# Nanobody variants against a bacterial PilZ domain-containing protein

The target is a bacterial PilZ domain-containing protein, possibly one domain of a longer chain, and the binder is a nanobody.

Target sequence: MAETMDPHSIVVVSLHSPKERLWGELLDVSSAGVTLRGIDLGSFDHFVSEVLHPEGDRIGLPTLFFPMLRIERIALDEARGSVPSLAETFEKKVGRSLVDYLAQFA

Starting nanobody: QLQLVESGGGLVQAGGSLRLSCTASGSVAVMGWFRQGPGKEREFVASIYWDTGTTYYADSVKGRFTISRDNAKNTLYLQMNSLKSEDTAVYYCAAIAEGSTNTQYAHWGKGTRVTVSS

Modelled complex:
């Protein structure tokens, strides 16, 4: 099957007003908005560090909702040339697939 | 390699019910149902995280369809109630395998046809 932006896809959501970029697992897209299990894209390295060196209970990615008026675009988290996706980077650094890690918090 | 085999499709009158089944040959992280109606693009129907049982539904089927699984039989189900003519489609079982690097549904069944007559 061709790639699509189905639920559970790992994506980057670009927002406007203000501009933000979020990374995470897409849960729902409706006329009202987008539901994402995700974090600010700039916090990715911190998230990896917390997974490797937890100071308390391990946590997954928080669930966020963004009204459709704030959505600029949704893009798949995919490799581009020699640059790995963030999901691939997570697996390389953590030693576990992102899919398996997130499944334990669903 | 992970294989998915669907069953349970058929012809049913509007307002009726059907239950679809899909048996997986290996370990999965997520399973789901998709459908493709005549002349339409494939669309998401429902999904379930295999271990926790947490479910997700397309708006068009909420309240009418129930996704479930039997871990012991490695089998996914879709209970379809209050069927409408717009539910007519080929229904596909799909999976995201355990250990997948990306989160794409990479494993698909051949589909089972559901026809809802008025």
């Amino acid at each position: 099957m061709a790639e699509t932006m189905d639920p559970h896809s790992i994506v980057v959501v670009s927002l406007h007003s203000p501009k933000e970029r979020l990374w995470g697992e897409l849960l729902d897209v409706s006329s009202a908005g987008v539901t994402l299990r995700g974090i600010d894209l700039g916090s990715f390295d911190h998230f990896v560090s917390e997974v490797l060196h937890p100071e308390g209970d391990r946590i997954g990615l928080p669930t966020l909702f963004f009204p459709m008026l704030r959505i600029e675009r949704i893009a798949l988290d995919e490799a581009r040339g020699s640059v790995p996706s963030l999901a691939e980077t997570f697996e390389k650094k953590v030693g576990r697939s992102l899919v398996d890690y997130l499944a334990q918090f669903a | 390699q992970l294989q998915l085999v669907e069953s349970g499709g058929g012809l049913v009158q509007a307002g009726g019910s059907l239950r679809l089944s899909c048996t997986a040959s290996g370990s999965v992280a997520v399973m789901g149902w998709f459908r493709q109606g005549p002349g339409k693009e494939r669309e998401f129907v429902a999904s379930i995280y295999w271990d926790t049982g947490t479910t997700y539904y397309a708006d068009s089927v909420k309240g009418r369809f129930t996704i479930s699984r039997d871990n012991a039989k490695n089998t996914l189900y879709l209970q379809m109630n209050s069927l409408k003519s717009e539910d007519t489609a080929v229904y596909y079982c799909a999976a995201i395998a355990e250990g997948s690097t990306n989160t794409q549904y990479a494993h698909w069944g051949k589909g089972t046809r559901v026809t809802v007559s008025s």

The site spans the target's N-terminal loop and strand through I10, strand residues E25, L27 and R37, and a largely helical stretch from A87 to the terminal A106. Numbering is sequential along each chain and follows no antibody scheme.

All structures and binding effects here are computed predictions, not laboratory measurements. Each variant is compared with the working design, initially the starting nanobody.

## 1. Y49W and I96L

Taken together, Y49W and I96L are predicted to strongly disfavor binding. Binder Y49 hydrogen-bonds to target E25 and R37, while binder I96 rests against target V99. Tryptophan lacks tyrosine's hydroxyl, a plausible cost, though the leucine may also contribute. Neither is kept.

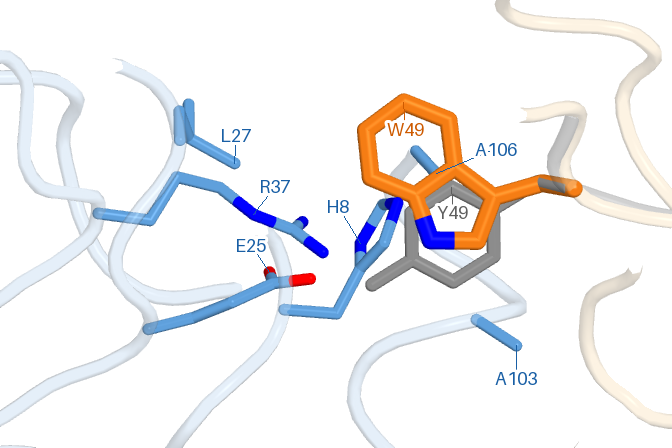
Y49W overlaid on the earlier pose near target H8, E25 and R37, with the old side chain gray, the new orange and target residues blue. Each close-up shows one of several predicted models, with close polar atoms joined by dashes; the text follows the consensus of the predictions, so the two can differ.

## 2. Y105F

With Y105F in place, predicted binding is far weaker than the working design's. Binder Y105 only grazes target D6, P7 and H8, so its contacts do not explain why removing the hydroxyl costs so much here. The variant is set aside.

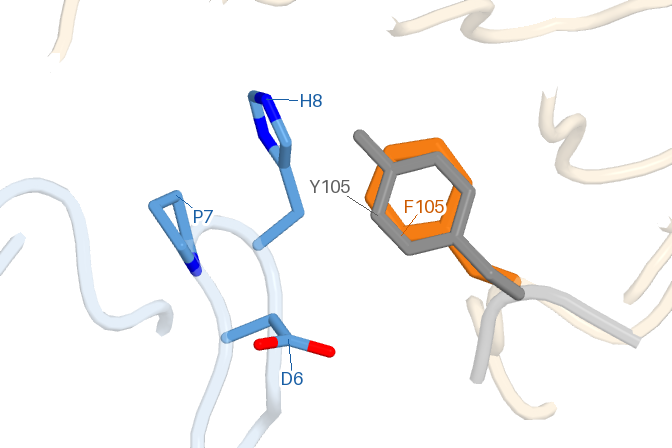
Y105F overlaid on the earlier pose beside target D6, P7 and H8.

## 3. S47N and Y49F

S47N with Y49F is predicted to weaken binding sharply, and both are dropped. Binder S47 hydrogen-bonds to target H8, and asparagine may be too large there. Phenylalanine keeps the ring at binder position 49 but cannot hydrogen-bond to target E25 or R37. Either change could be responsible.

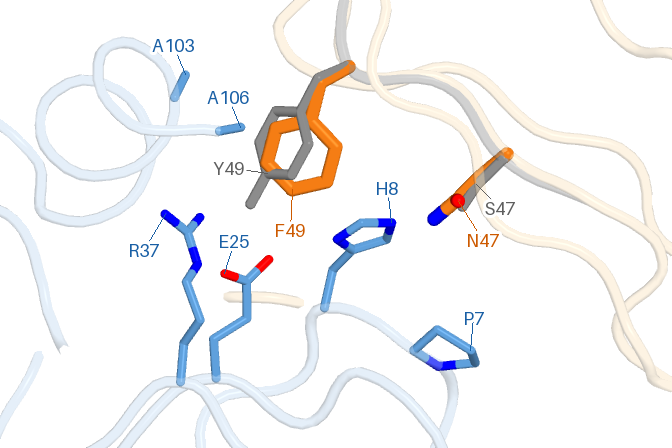
S47N and Y49F overlaid on the earlier pose near target H8, E25 and R37.

## 4. T54I and S100A

The T54I and S100A variant's predicted affinity falls steeply, so it is not retained. Isoleucine removes the hydroxyl linking binder T54 to the backbone of target A106, while binder S100 only brushes target S97 and V99. The lost hydrogen bond is a possible cause, but it is not isolated.

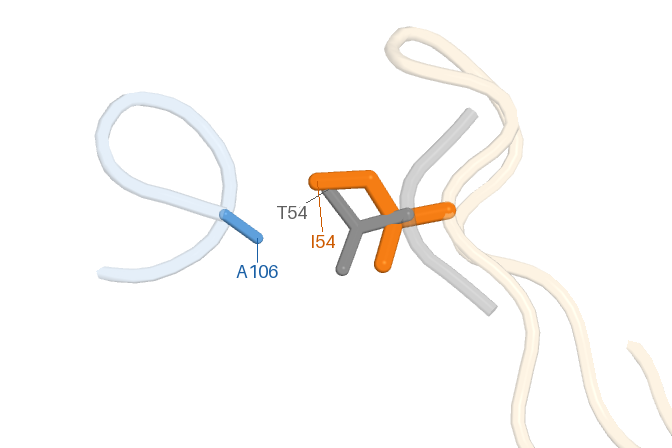
T54I beside target A106.

## 5. G99L

On its own, G99L appears in the model to strongly disfavor binding. The backbone of binder G99 hydrogen-bonds to target D100. A side chain may crowd this approach or restrict the loop's shape, and glycine stays.

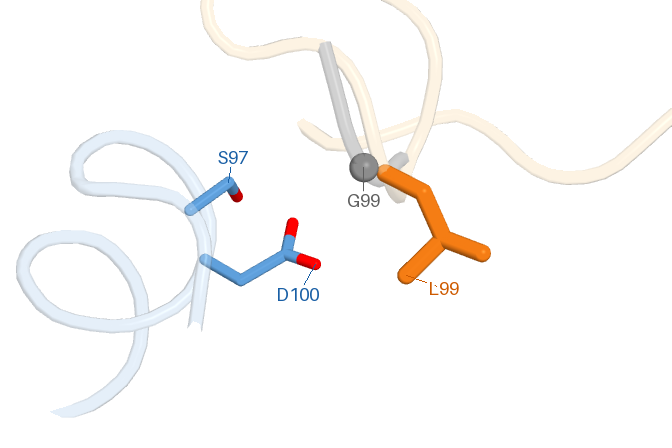
G99L overlaid on the earlier pose near target S97 and D100.

## 6. S47R

With S47R in place, the target is expected to be engaged far less well. Binder S47 reaches target H8 with a short hydrogen-bonding side chain, and the long, charged arginine probably does not fit that space. Serine stays.

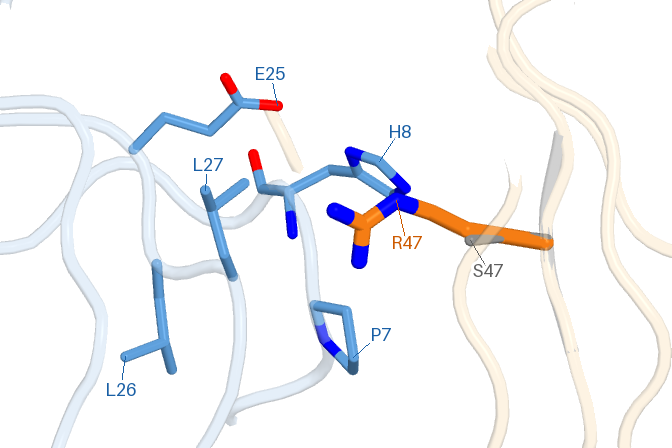
S47R overlaid on the earlier pose near target P7, H8, E25 and L27.

## 7. A29D

A29D is predicted to weaken binding greatly and is discarded. Binder A29 lies at the fringe of target V99 and D100. Aspartate would bring a negative charge near the target's carboxylate, so repulsion is a reasonable inference.

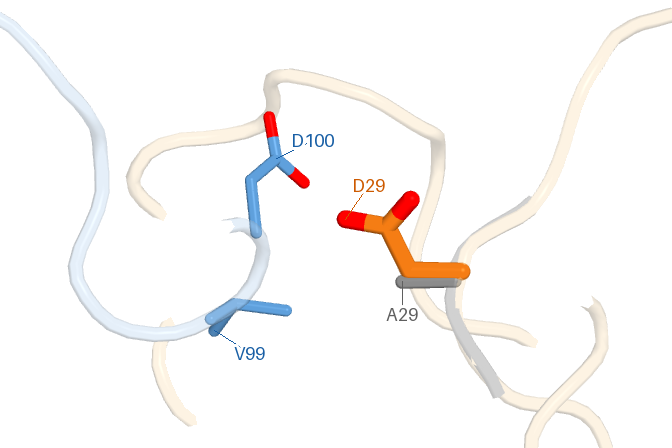
A29D overlaid on the earlier pose near target V99 and D100.

## 8. Q104Y

The Q104Y variant's computed affinity drops sharply. Binder Q104 makes only glancing contact with target E3, too little to explain the cost of an aromatic ring here. Glutamine remains.

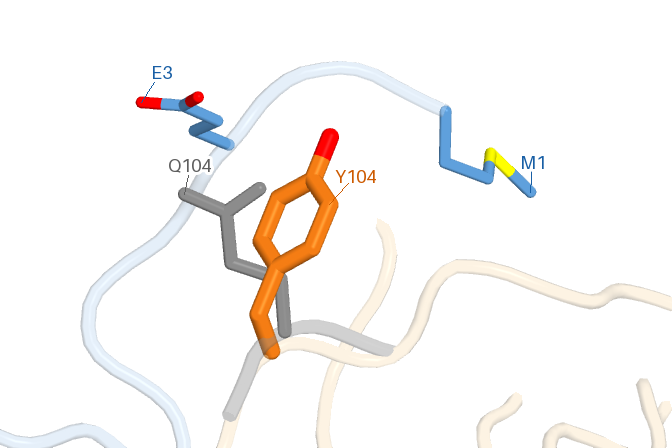
Q104Y overlaid on the earlier pose near target M1 and E3.

## 9. V30H and G99N

As a pair, V30H and G99N are predicted to heavily disfavor binding. Binder V30 sits against target H8, where histidine would be larger and more polar. Asparagine may disturb the binder's backbone bond to target D100. The effects cannot be separated, and neither mutation is kept.

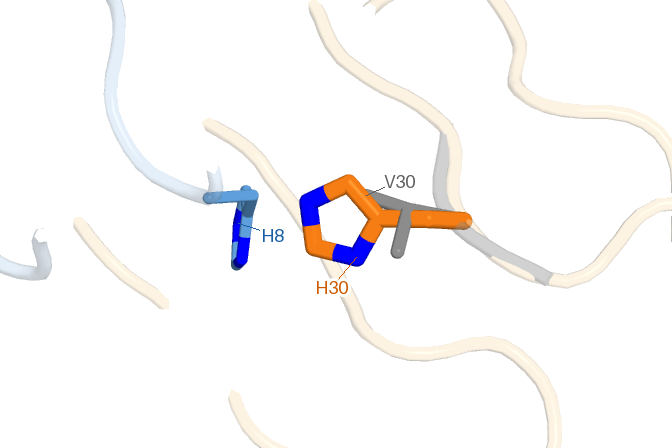
V30H overlaid on the earlier pose beside target H8.

## 10. T101Y and T103Y

With T101Y and T103Y in place, modelled binding is much poorer, and both are dropped. Binder T101 contacts target E88 and hydrogen-bonds to E91, while binder T103 bonds to the target backbone at H8 and I10. Tyrosine holds its hydroxyl much farther out, probably overshooting these partners.

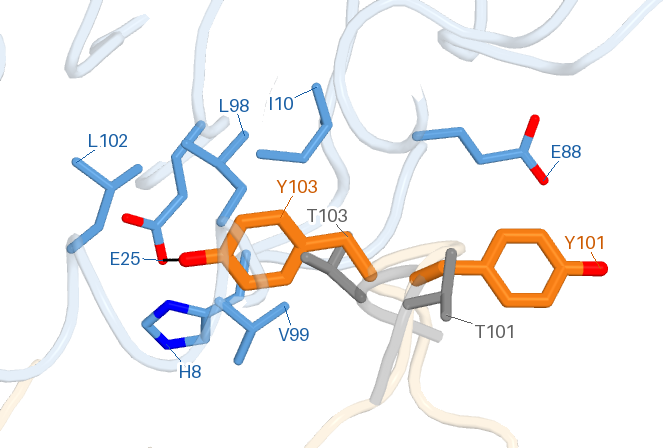
T101Y and T103Y among target H8, I10, E88 and V99.

## 11. Y49I and G99R

Y49I with G99R is predicted to weaken binding severely. Isoleucine lacks both the ring that lies against target H8, A103 and A106 and the hydroxyl that bonds to target E25 and R37. Arginine could attract target D100 but sacrifices glycine's flexibility. Either may be at fault, and neither is retained.

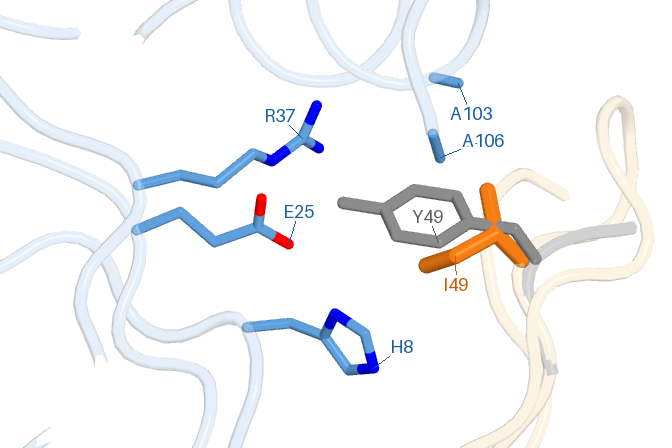
Y49I overlaid on the earlier pose near target H8, E25 and R37.

## 12. T54F and Y56Q

The T54F and Y56Q variant's expected affinity decreases greatly, so it is set aside. Phenylalanine cannot reproduce threonine's hydrogen bond to target A106, and glutamine removes the aromatic surface covering target H8 and L27. Both losses may matter.

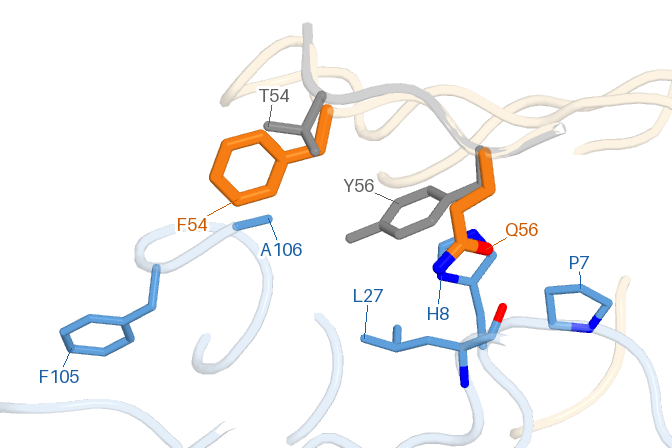
T54F and Y56Q overlaid on the earlier pose near target H8, L27 and A106.

## 13. E98R

On its own, E98R appears in the model to favor binding, and it joins the working design. Both the old and new side chains only skim target D100. With that contact unchanged, the likely explanation is electrostatic: a positive charge replaces a negative one near an acidic residue.

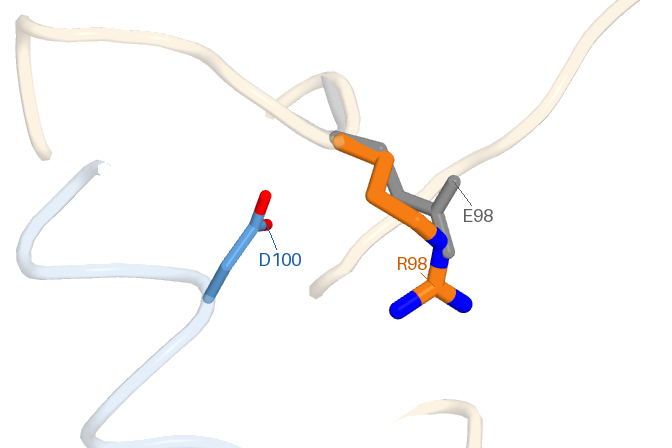
E98R beside target D100.

## 14. S100T

With S100T in place, the target is predicted to be engaged about as well as by the working design. Both residues make marginal contact with target S97 and V99, so the extra methyl seems to add little. Serine stays.

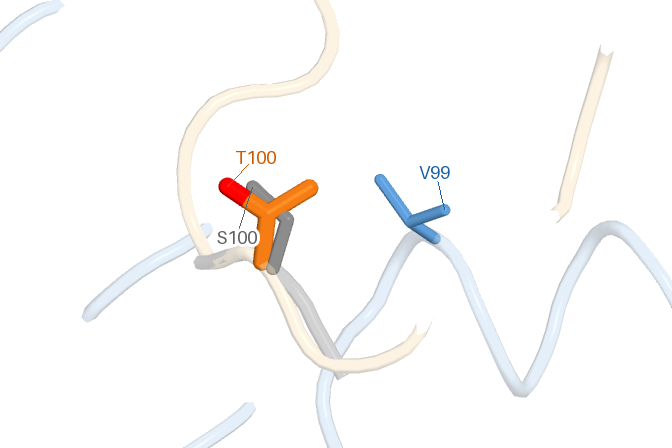
S100T beside target V99.

## 15. T54W

T54W is predicted to weaken binding drastically and is discarded. Binder T54 nestles against target A106 and hydrogen-bonds to its backbone, whereas the variant cannot be placed reliably on the target. Like isoleucine and phenylalanine, tryptophan adds bulk and removes the hydroxyl, suggesting that this position needs a small polar residue.

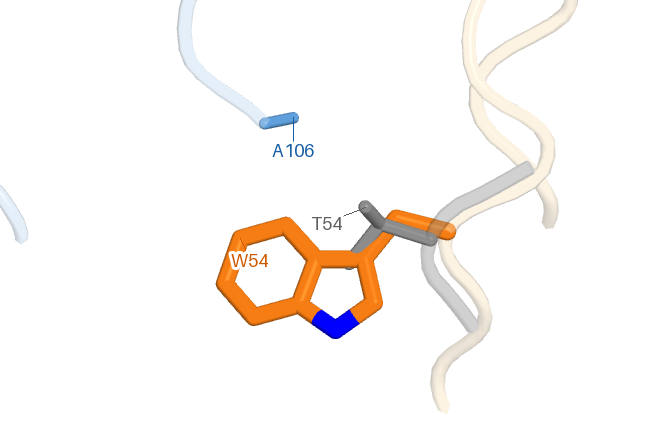
T54W beside target A106.

## 16. Y105F

The Y105F variant's predicted affinity increases, and the mutation is carried forward. Where binder Y105 only brushes target P7 and H8, phenylalanine settles against H8, and binder Q104 gains contact with target S9. The same mutation fares badly in variant 2, which differs only in lacking E98R. Its effect therefore seems to depend on that background, though the contacts do not show why.

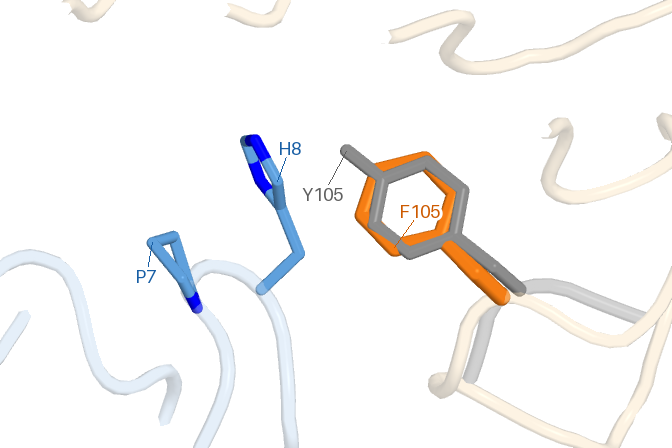
Y105F beside target P7 and H8.

## 17. V30I and T103G

Taken together, V30I and T103G are predicted to favor binding, and both are kept. Binder I30 preserves valine's contact with target H8. Binder position 103 trades threonine's hydrogen bond and packing with target I10 for a backbone-to-backbone bond with target S9.

Elsewhere, binder Y49 gains a hydrogen bond to target H8, binder R98 meets target D100, and the backbone of binder S100 bonds to target S97. Binder Q104 loses its packing against target S9. Glycine may let the loop lie closer to the target strand, but neither mutation can be credited alone.

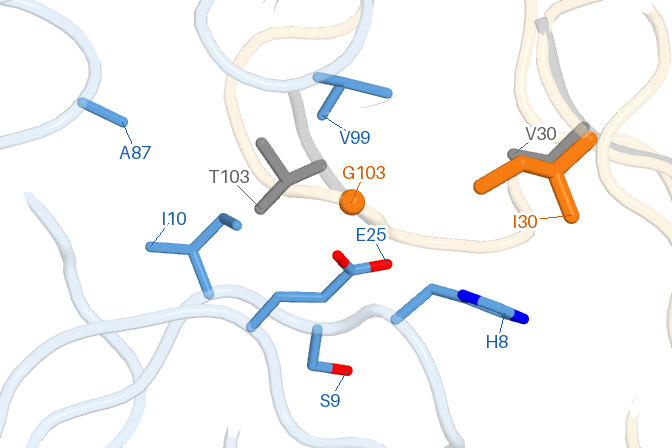
V30I and T103G near target H8, S9 and I10.

## The resulting design

The best design overall carries V30I, E98R, T103G and Y105F. It is predicted to bind far better than the starting nanobody, with a confidently modelled interface.

Final sequence: QLQLVESGGGLVQAGGSLRLSCTASGSVAIMGWFRQGPGKEREFVASIYWDTGTTYYADSVKGRFTISRDNAKNTLYLQMNSLKSEDTAVYYCAAIARGSTNGQFAHWGKGTRVTVSS

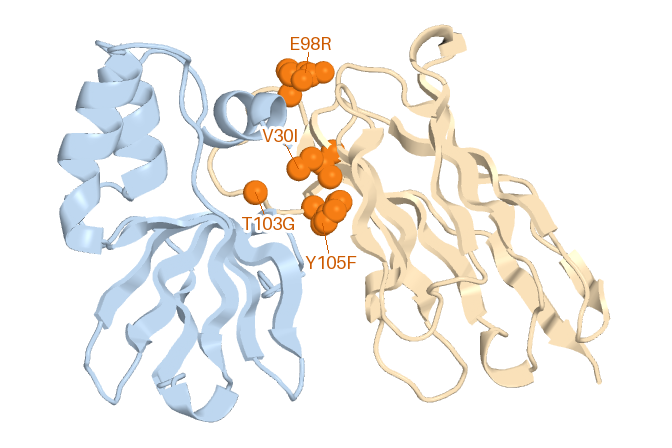
The final complex, with the target pale blue, the binder pale orange and side chains that differ from the start as orange spheres.

## What this target wants from a binder

The predictions favor a binder that surrounds target H8, using aliphatic I30 and I96, aromatic Y49, Y56 and F105, and a small hydrogen-bonding S47. Binder Y49 also reaches target E25 and R37 through its hydroxyl, and a compact threonine at binder position 54 suits the backbone of target A106.

They also favor a binder loop that makes contact through its backbone: G99 with target D100, S100 with target S97, and N102 and G103 with target I10 and S9. Binder T101 adds a hydrogen bond to target E91. A positive residue at binder position 98 suits target D100, and binder F105 is favored only with that arginine present.

The predictions argue against bulky side chains at binder positions 47, 54 and 99, aspartate at 29 and tyrosine at 104. Replacing binder Y49, Y56 or T101 also looks risky, although that evidence comes only from paired mutations.